Student: The target is a SsgA family sporulation/cell division regulator from Streptomycetaceae: MRQSTLALRITYRVSFSFSLRLNCELSYRTDDPLAVTLLIGRTGLRPVRWVFGRDLLAEGMAARCGDGEVVIWPSRADGDGPAHFCLRIGDARTALFEIPAAPVAAWLDGTYAMVPRGTELEGADWNRLLQLAE

The starting antibody Fv, numbered sequentially along each chain, is: VH: EVQLQQSGPDLVKPGASVKISCKTSGYTFTNLIIHWVKQSHGKSLEWIGGIFPRFGVASYNQKFKDKATMTVDKSSSTGYMELRSLTSEDSAVYYCTRGRGGHYGGDIALYWGQGTLVTVSS VL: DIQMTQTTSSLSASLGDRVTITCSASQGVSYLVNWYQQKPDGTVKLLIYYTSNLQSGVPSRFSGSGSGTDYSLTISNLEPEDIATYYCQQNYNSPQTFGGGTKLEIK

Here is the predicted structure of the unmutated complex.
């Protein structure tokens, strides 16, 4: 099992005039190769943890893409700032995050070098996977 | 019923610090942002900043970033604001507020504490 | 910072009057304007959010309107409990800012 992590600061957009800068971590594990994990608040507080598709993140950074309670789309800050993408998480009361695109894109490229797209389930135990799905 | 109960008035000396408390009840403390607002005598209201209790993370009006420090204590459902290096210009009433909640409503001040008078002696 | 200007600092009116309080922004604020009432004892409450939405529990004699840079709060039938100072606030850009207030008195 190999793991890749990216520590970064993201913006929690509460309203047009109010936002918070949060420390978070993206992680990828080769023993869960279809997913990425976003962990918010890792510095000694009860963290919030979200798991979603690696391909969803990659596709959403290029064009709006949603998987139920997770929607990702590309955006720019005030046109002067570096490119970012938006992540909307939640069911009835959603949370909106603005995330810098460049470091995440580089990190994702690294994860795809570890486990290439379309090879994630090579060597998978299909009998075990079908049992879990049932 | 939502309530925000602030600490009582303080008379303090120049150069000292003061810490104002805002004890909350009637809602889940970690779910909603607490803001702080200054009202100088006979003057308008000024937004100081807001803190999200779930993460203990704050965002400040640039004017106040070197003056104020907001913190929270989850176990007592209490927010705090410390003002340092006090001068007469810091004499004011300070309010804590809780946002209205919901999407994009986190900085509409729906609930207000009763205010805390801080007087910096000359 | 967006400056919010309430040019009338004090206003006198009779019971039953229709009163309009105005607020101008230094740039367009896209309807993201709130109104607060501060009673003489210092108690503050939200009246109107986002230009025209009446907060629950606020009497229907209060209303708000405006667009672009110009916003107003109207009290259609002034009552004794309306003696207060009224503040506008913009939530369009950080930092959120307040007007200087309009003190309403009964003559």

Tutor: All structures and binding outcomes here are computed predictions, not laboratory measurements.

Student: What does heavy G50R + R54K do?

Tutor: It is predicted to impair binding severely. In CDR-H2, Gly50 sits at the edge of target Phe18 and Leu20, while Arg54 grazes target Leu45 and Val48. The variant has no reliable placement. A long, charged arginine may not fit where glycine was, but the two effects cannot be separated.

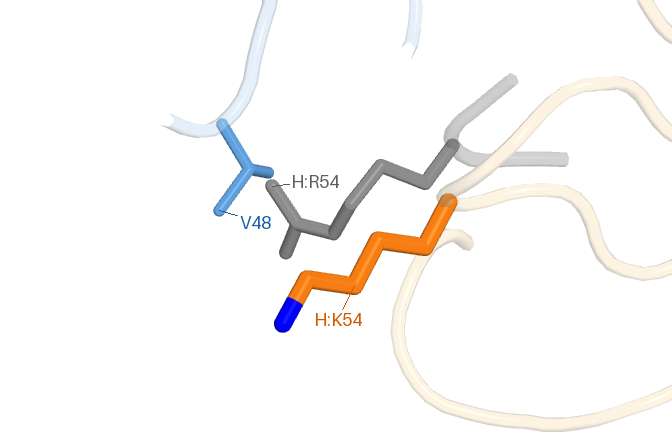
Heavy R54K near target Val48, with the variant overlaid on the earlier pose, the old side chain gray, the new orange and target residues blue. Only one of the repeated predictions is pictured each time, with dashes for its possible hydrogen bonds; the description keeps to bonds found in a majority of the models.

Student: And heavy F52L?

Tutor: This is expected to be a stronger binder, and it becomes the working design. Leucine keeps phenylalanine's hydrophobic contacts with target Tyr12 and Leu20, while heavy Ile33 loses target Val14. A smaller, branched side chain may fit better, though the contacts alone don't explain the gain.

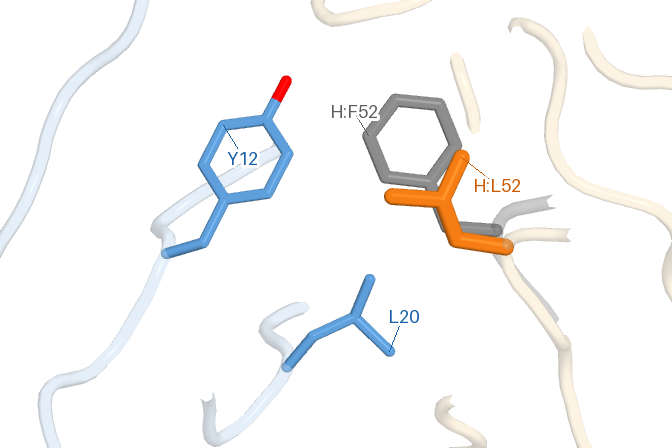
Heavy F52L beside target Tyr12 and Leu20.

Student: What about heavy F55P, in the same loop?

Tutor: It is predicted to be harmful, so Phe55 stays. The ring lies against target Leu22, Ile40, Gly41 and Val48, whereas proline only brushes Leu20, Arg42 and Leu45. Heavy His35 and Asp107 also lose their packing with target Phe18. Small gains elsewhere apparently cannot make up for uncovering that hydrophobic patch.

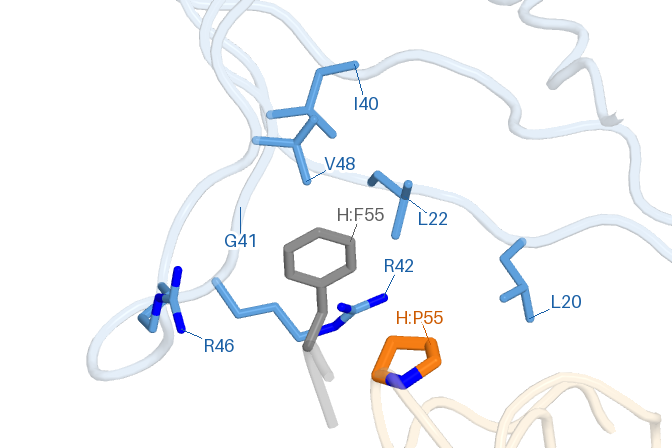
Heavy F55P with target Leu20, Leu22, Ile40, Gly41, Arg42, Arg46 and Val48.

Student: How does light N91E + Y92D fare?

Tutor: The pair is predicted to destabilize the complex greatly and is dropped. In CDR-L3, Asn91 makes a backbone hydrogen bond to target Ser17, and Tyr92 skims target Phe16 and Ser17. No dependable pose emerges afterward. Adjacent negative charges may be costly beside this uncharged target loop.

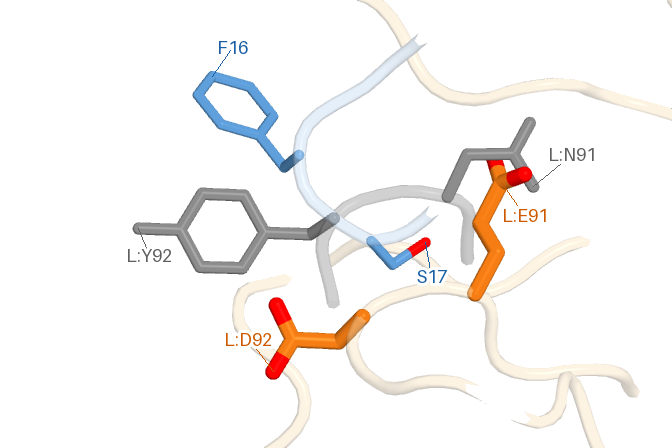
Light N91E + Y92D near target Phe16 and Ser17.

Student: What happens with heavy R54F + G56D?

Tutor: This is predicted to improve binding and becomes the working design. Arg54 lies close to target Arg46, positive against positive. Phe54 removes that pairing and rests against target Arg42 and Val48. Asp56 just reaches target Thr43, where glycine had no lasting contact. Heavy Phe55 trades target Gly41 for Tyr12 and Arg42, and heavy Ile33 regains target Val14. Less repulsion and more packing plausibly help, though credit belongs to the pair.

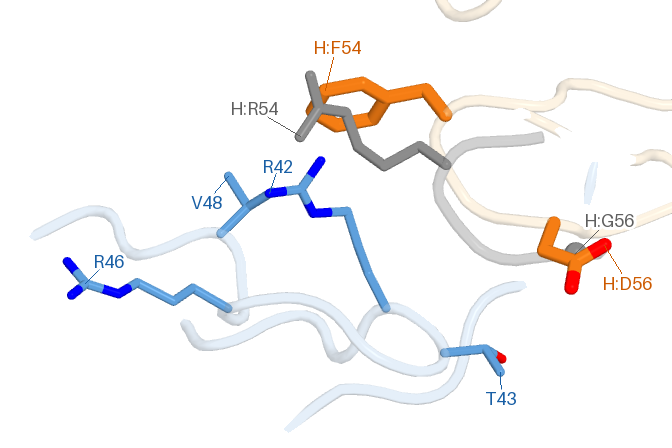
Heavy R54F + G56D with target Arg42, Thr43, Arg46 and Val48.

Student: And heavy H35E + L52P?

Tutor: A far weaker binder is expected, so both are discarded. His35 in CDR-H1 touches target Phe18, and Leu52 meets target Tyr12 and Leu20. The variant cannot be placed with confidence. Glutamate could put a charge against an aromatic ring, and proline could distort CDR-H2; either may be responsible.

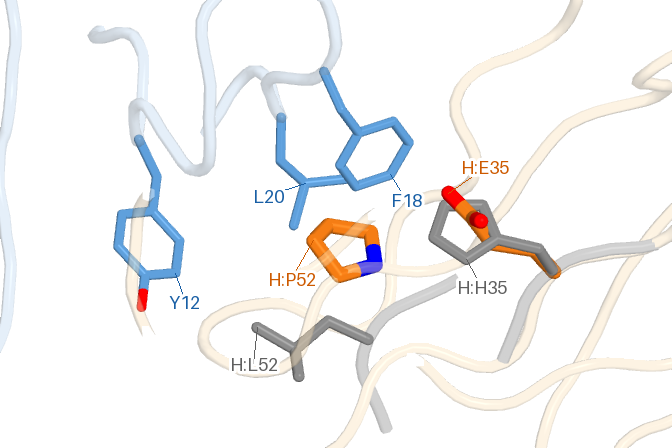
Heavy H35E + L52P overlaid on the earlier pose, with target Tyr12, Phe18 and Leu20.

Student: What comes of heavy I33P + G50L?

Tutor: It is predicted to be very harmful and is not kept. Ile33 in CDR-H1 contacts target Val14 and Phe18, but proline only grazes Val14. Leu50 now presses against target Phe18, the pose shifts, and heavy His35 and Trp47 lose that ring. Heavy Arg100 also ends up near the like charge of target Arg93. Leucine may be displacing Phe18, though proline could contribute too.

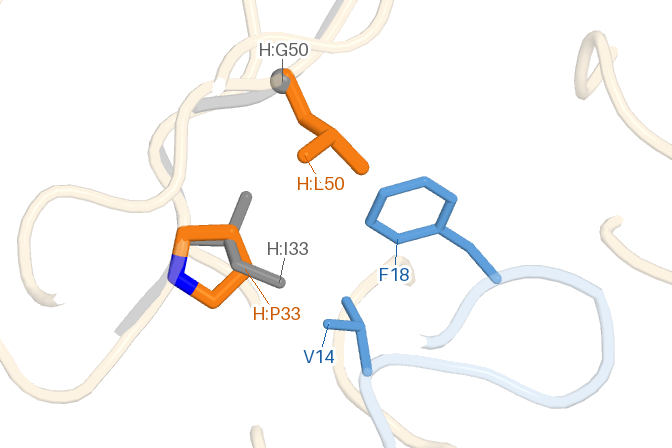
Heavy I33P + G50L with target Val14 and Phe18, the old binder overlaid on the new pose.

Student: What does heavy F54L do?

Tutor: It is predicted to impair binding, so Phe54 remains. Leucine holds neither target Arg42 nor Val48, and heavy Phe55 loses target Tyr12 and Arg42. Since leucine is also uncharged, this suggests that phenylalanine offers more than relief from repulsion: its broad ring reaches the target and may support its neighbor.

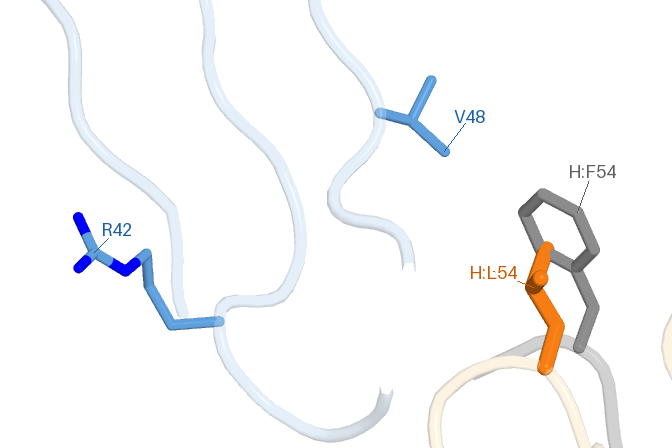
Heavy F54L near target Arg42 and Val48.

Student: How about heavy I33V + Y104D?

Tutor: The pair is predicted to stabilize the complex and joins the working design. The shorter Val33 keeps target Phe18 but gives up Val14. In CDR-H3, Tyr104 only skims target Val14 and Ser15, and aspartate skims Ser15 alone. These contacts don't account for the improvement, and neither substitution is isolated.

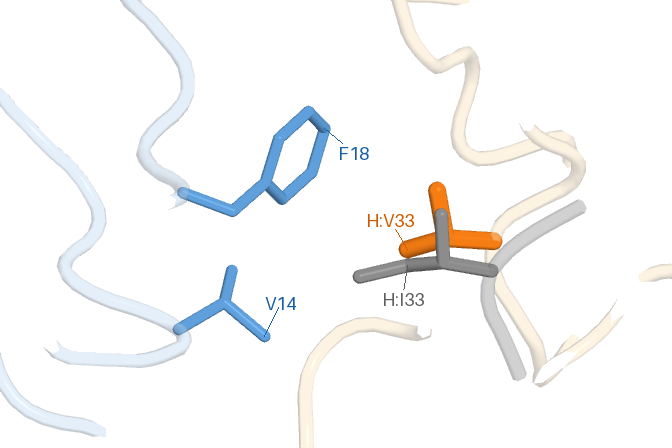
Heavy I33V with target Val14 and Phe18.

Student: And heavy G50L by itself?

Tutor: Binding is predicted to be severely impaired, so Gly50 stays. Glycine barely reaches target Phe18, and with leucine no credible pose is found. Together with the earlier arginine and leucine variants, this suggests that the lack of a side chain leaves room for the target's ring.

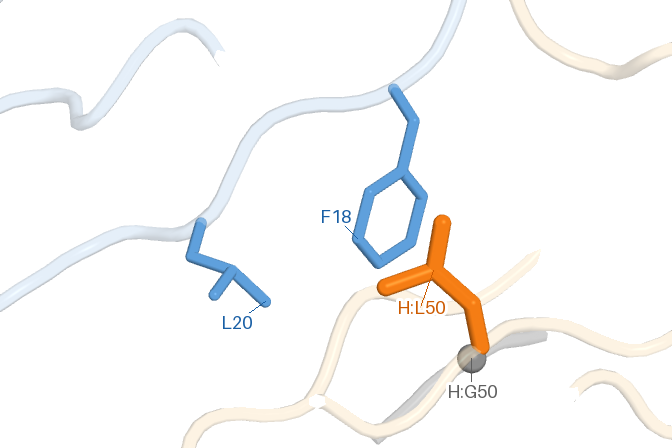
Heavy G50L overlaid on the earlier pose, with target Phe18 and Leu20.

Student: What about heavy G102P + light N93S?

Tutor: That is predicted to be harmless but no help, and the working design stands. In CDR-H3, proline brushes target Val14 and Arg93, where glycine had no stable contact. In CDR-L3, serine grazes target Ser17 just as asparagine does. Such peripheral contacts seem to matter little.

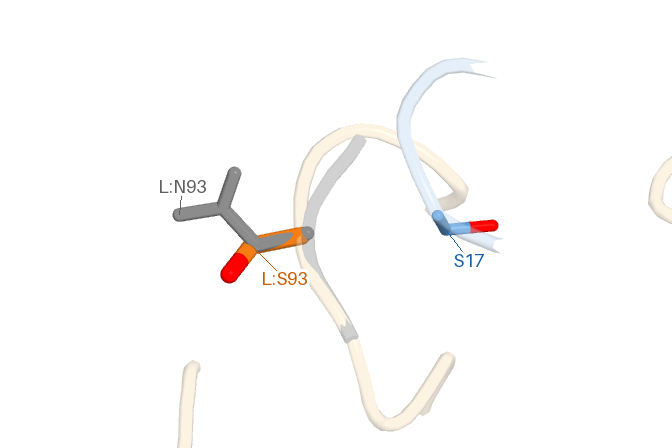
Light N93S beside target Ser17.

Student: And light N93S alone?

Tutor: Predicted binding is about unchanged, and it is not adopted. Both small polar side chains make only glancing contact with target Ser17. This also suggests that the previous round hides no large, opposing effects.

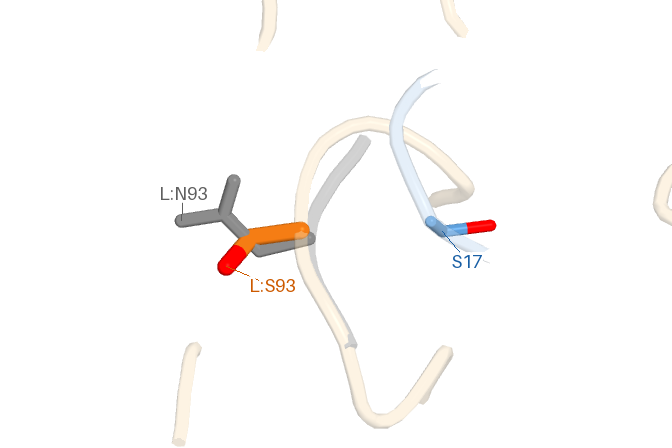
Light N93S on its own, with target Ser17.

Student: What follows from heavy H103G + light L32V?

Tutor: It is expected to bind about equally well and is not carried forward. Glycine loses the contact of heavy His103 with target Arg93, while light Val32 in CDR-L1 still meets target Phe16. Heavy Asp107 gains packing with target Ser15 and Phe18. The histidine contact may be dispensable, or its loss offset.

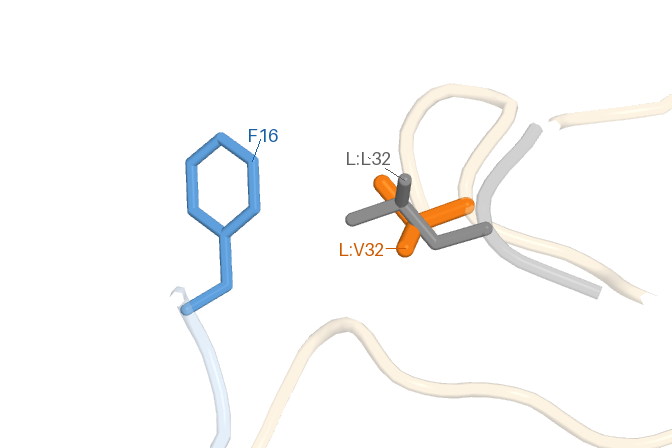
Light L32V against target Phe16.

Student: How does heavy F55W + D107E do?

Tutor: A weaker binder is expected, so neither is kept. Tryptophan retains target Tyr12, Leu22 and Ile40, exchanging Arg42 for Gly41 and Val48. Heavy Phe54 loses target Arg42 too, and heavy His103 loses target Arg93. In CDR-H3, Asp107 hydrogen-bonds to target Ser15 and Ser17, whereas glutamate merely lies against Val14, Ser15 and Phe18. Its extra length may spoil the bonding geometry, though tryptophan may share the blame.

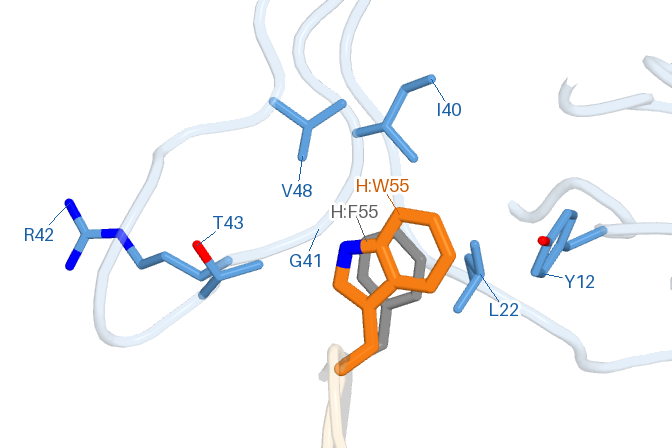
Heavy F55W with target Tyr12, Leu22, Ile40, Gly41, Arg42, Thr43 and Val48.

Student: And heavy D56T + V57F?

Tutor: This is predicted to destabilize the complex greatly and is set aside. Asp56 by now rests against target Thr43, and threonine hydrogen-bonds to that residue's backbone. Val57 touches target Leu20 and Leu22, but phenylalanine keeps only Leu22. Heavy Phe54 trades packing with target Arg42 for a backbone hydrogen bond, and heavy His103 loses target Arg93. The new bonds apparently cannot offset a poorer fit or the loss of a negative charge near the target's arginines.

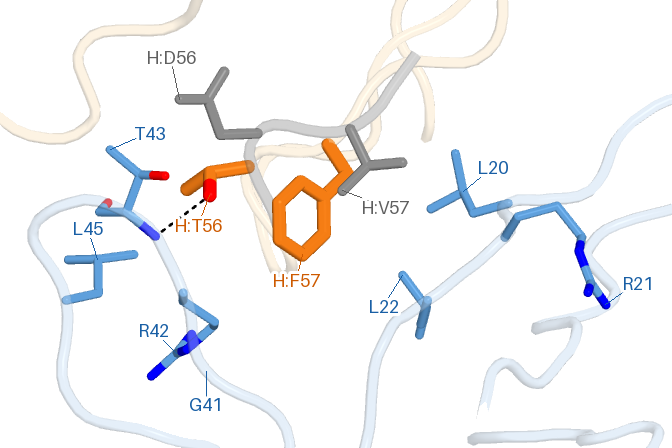
Heavy D56T + V57F with target Leu20, Arg21, Leu22, Gly41, Arg42, Thr43 and Leu45.

Student: What about heavy F55W + light Y92D?

Tutor: It is predicted to be very harmful, leaving the working design as it is. Tryptophan again swaps target Arg42 for Gly41 and Val48, and heavy Phe54 again loses Arg42. Light Asp92 skims target Phe16 and Ser17 as tyrosine does, so its contacts explain little. Both variants containing Asp92 fare very badly, which makes it suspect, but it never appears alone.

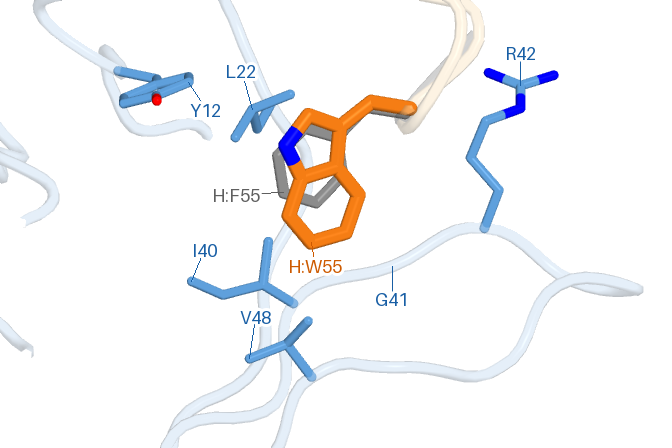
Heavy F55W with target Tyr12, Leu22, Ile40, Gly41, Arg42 and Val48.

Student: And light N91S + N93D?

Tutor: The pair is predicted to be neutral and is not taken up. Ser91 loses the backbone hydrogen bond to target Ser17, only brushing Phe16 and Ser17, while Asp93 grazes Ser17 as asparagine does. That bond therefore seems dispensable, and this loop can tolerate a negative charge at position 93.

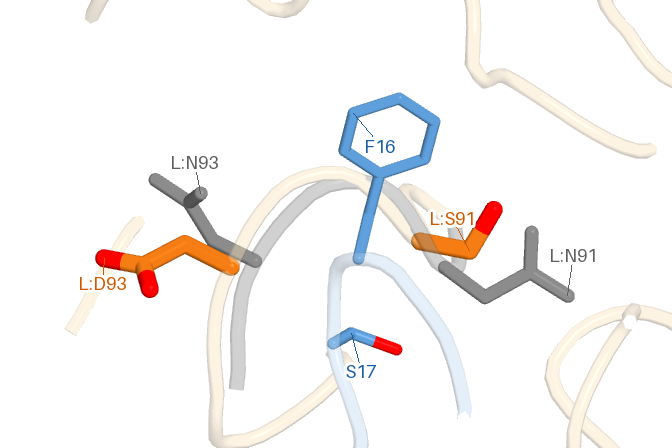
Light N91S + N93D beside target Phe16 and Ser17.

Student: Which design is best overall?

Tutor: The one carrying heavy I33V + F52L + R54F + G56D + Y104D, with the light chain unchanged. It has a confidently modelled interface and is expected to be a far stronger binder than the start: VH: EVQLQQSGPDLVKPGASVKISCKTSGYTFTNLVIHWVKQSHGKSLEWIGGILPFFDVASYNQKFKDKATMTVDKSSSTGYMELRSLTSEDSAVYYCTRGRGGHDGGDIALYWGQGTLVTVSS VL: DIQMTQTTSSLSASLGDRVTITCSASQGVSYLVNWYQQKPDGTVKLLIYYTSNLQSGVPSRFSGSGSGTDYSLTISNLEPEDIATYYCQQNYNSPQTFGGGTKLEIK

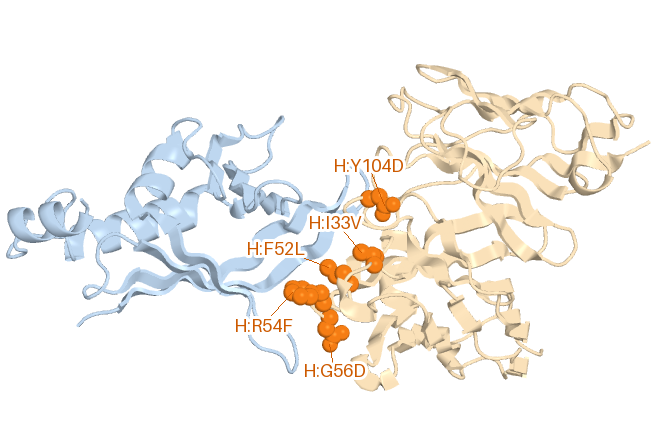
The whole final complex, with the target pale blue, the binder pale orange and side chains that differ from the start as orange spheres.

Student: So what does this target want from a binder?

Tutor: The predictions favor a well-fitted, mostly hydrophobic surface against its strands. Target Phe18 is surrounded by heavy Val33, His35, Trp47 and Ser59, with heavy Gly50 apparently leaving it room. Target Tyr12, Leu20, Leu22 and Ile40 suit compact aliphatic side chains at heavy 52 and 57 and phenylalanine at heavy 55. Toward target Arg42 and Val48, heavy 54 does best as phenylalanine, with Asp56 alongside at target Thr43.

On the polar side, the predictions favor the short heavy Asp107 bonding to target Ser15 and Ser17. Nearby target Phe16 accepts leucine or valine at light 32, and light 93 tolerates small polar or acidic residues.

They argue most clearly against bulk at heavy 50, leucine at heavy 54 and proline at heavy 55. On evidence from paired substitutions only, they also disfavor positive charge near target Arg46, larger side chains at heavy 55, 57 and 107, proline at heavy 33 or 52, and acidic residues at heavy 35 or light 91 and 92.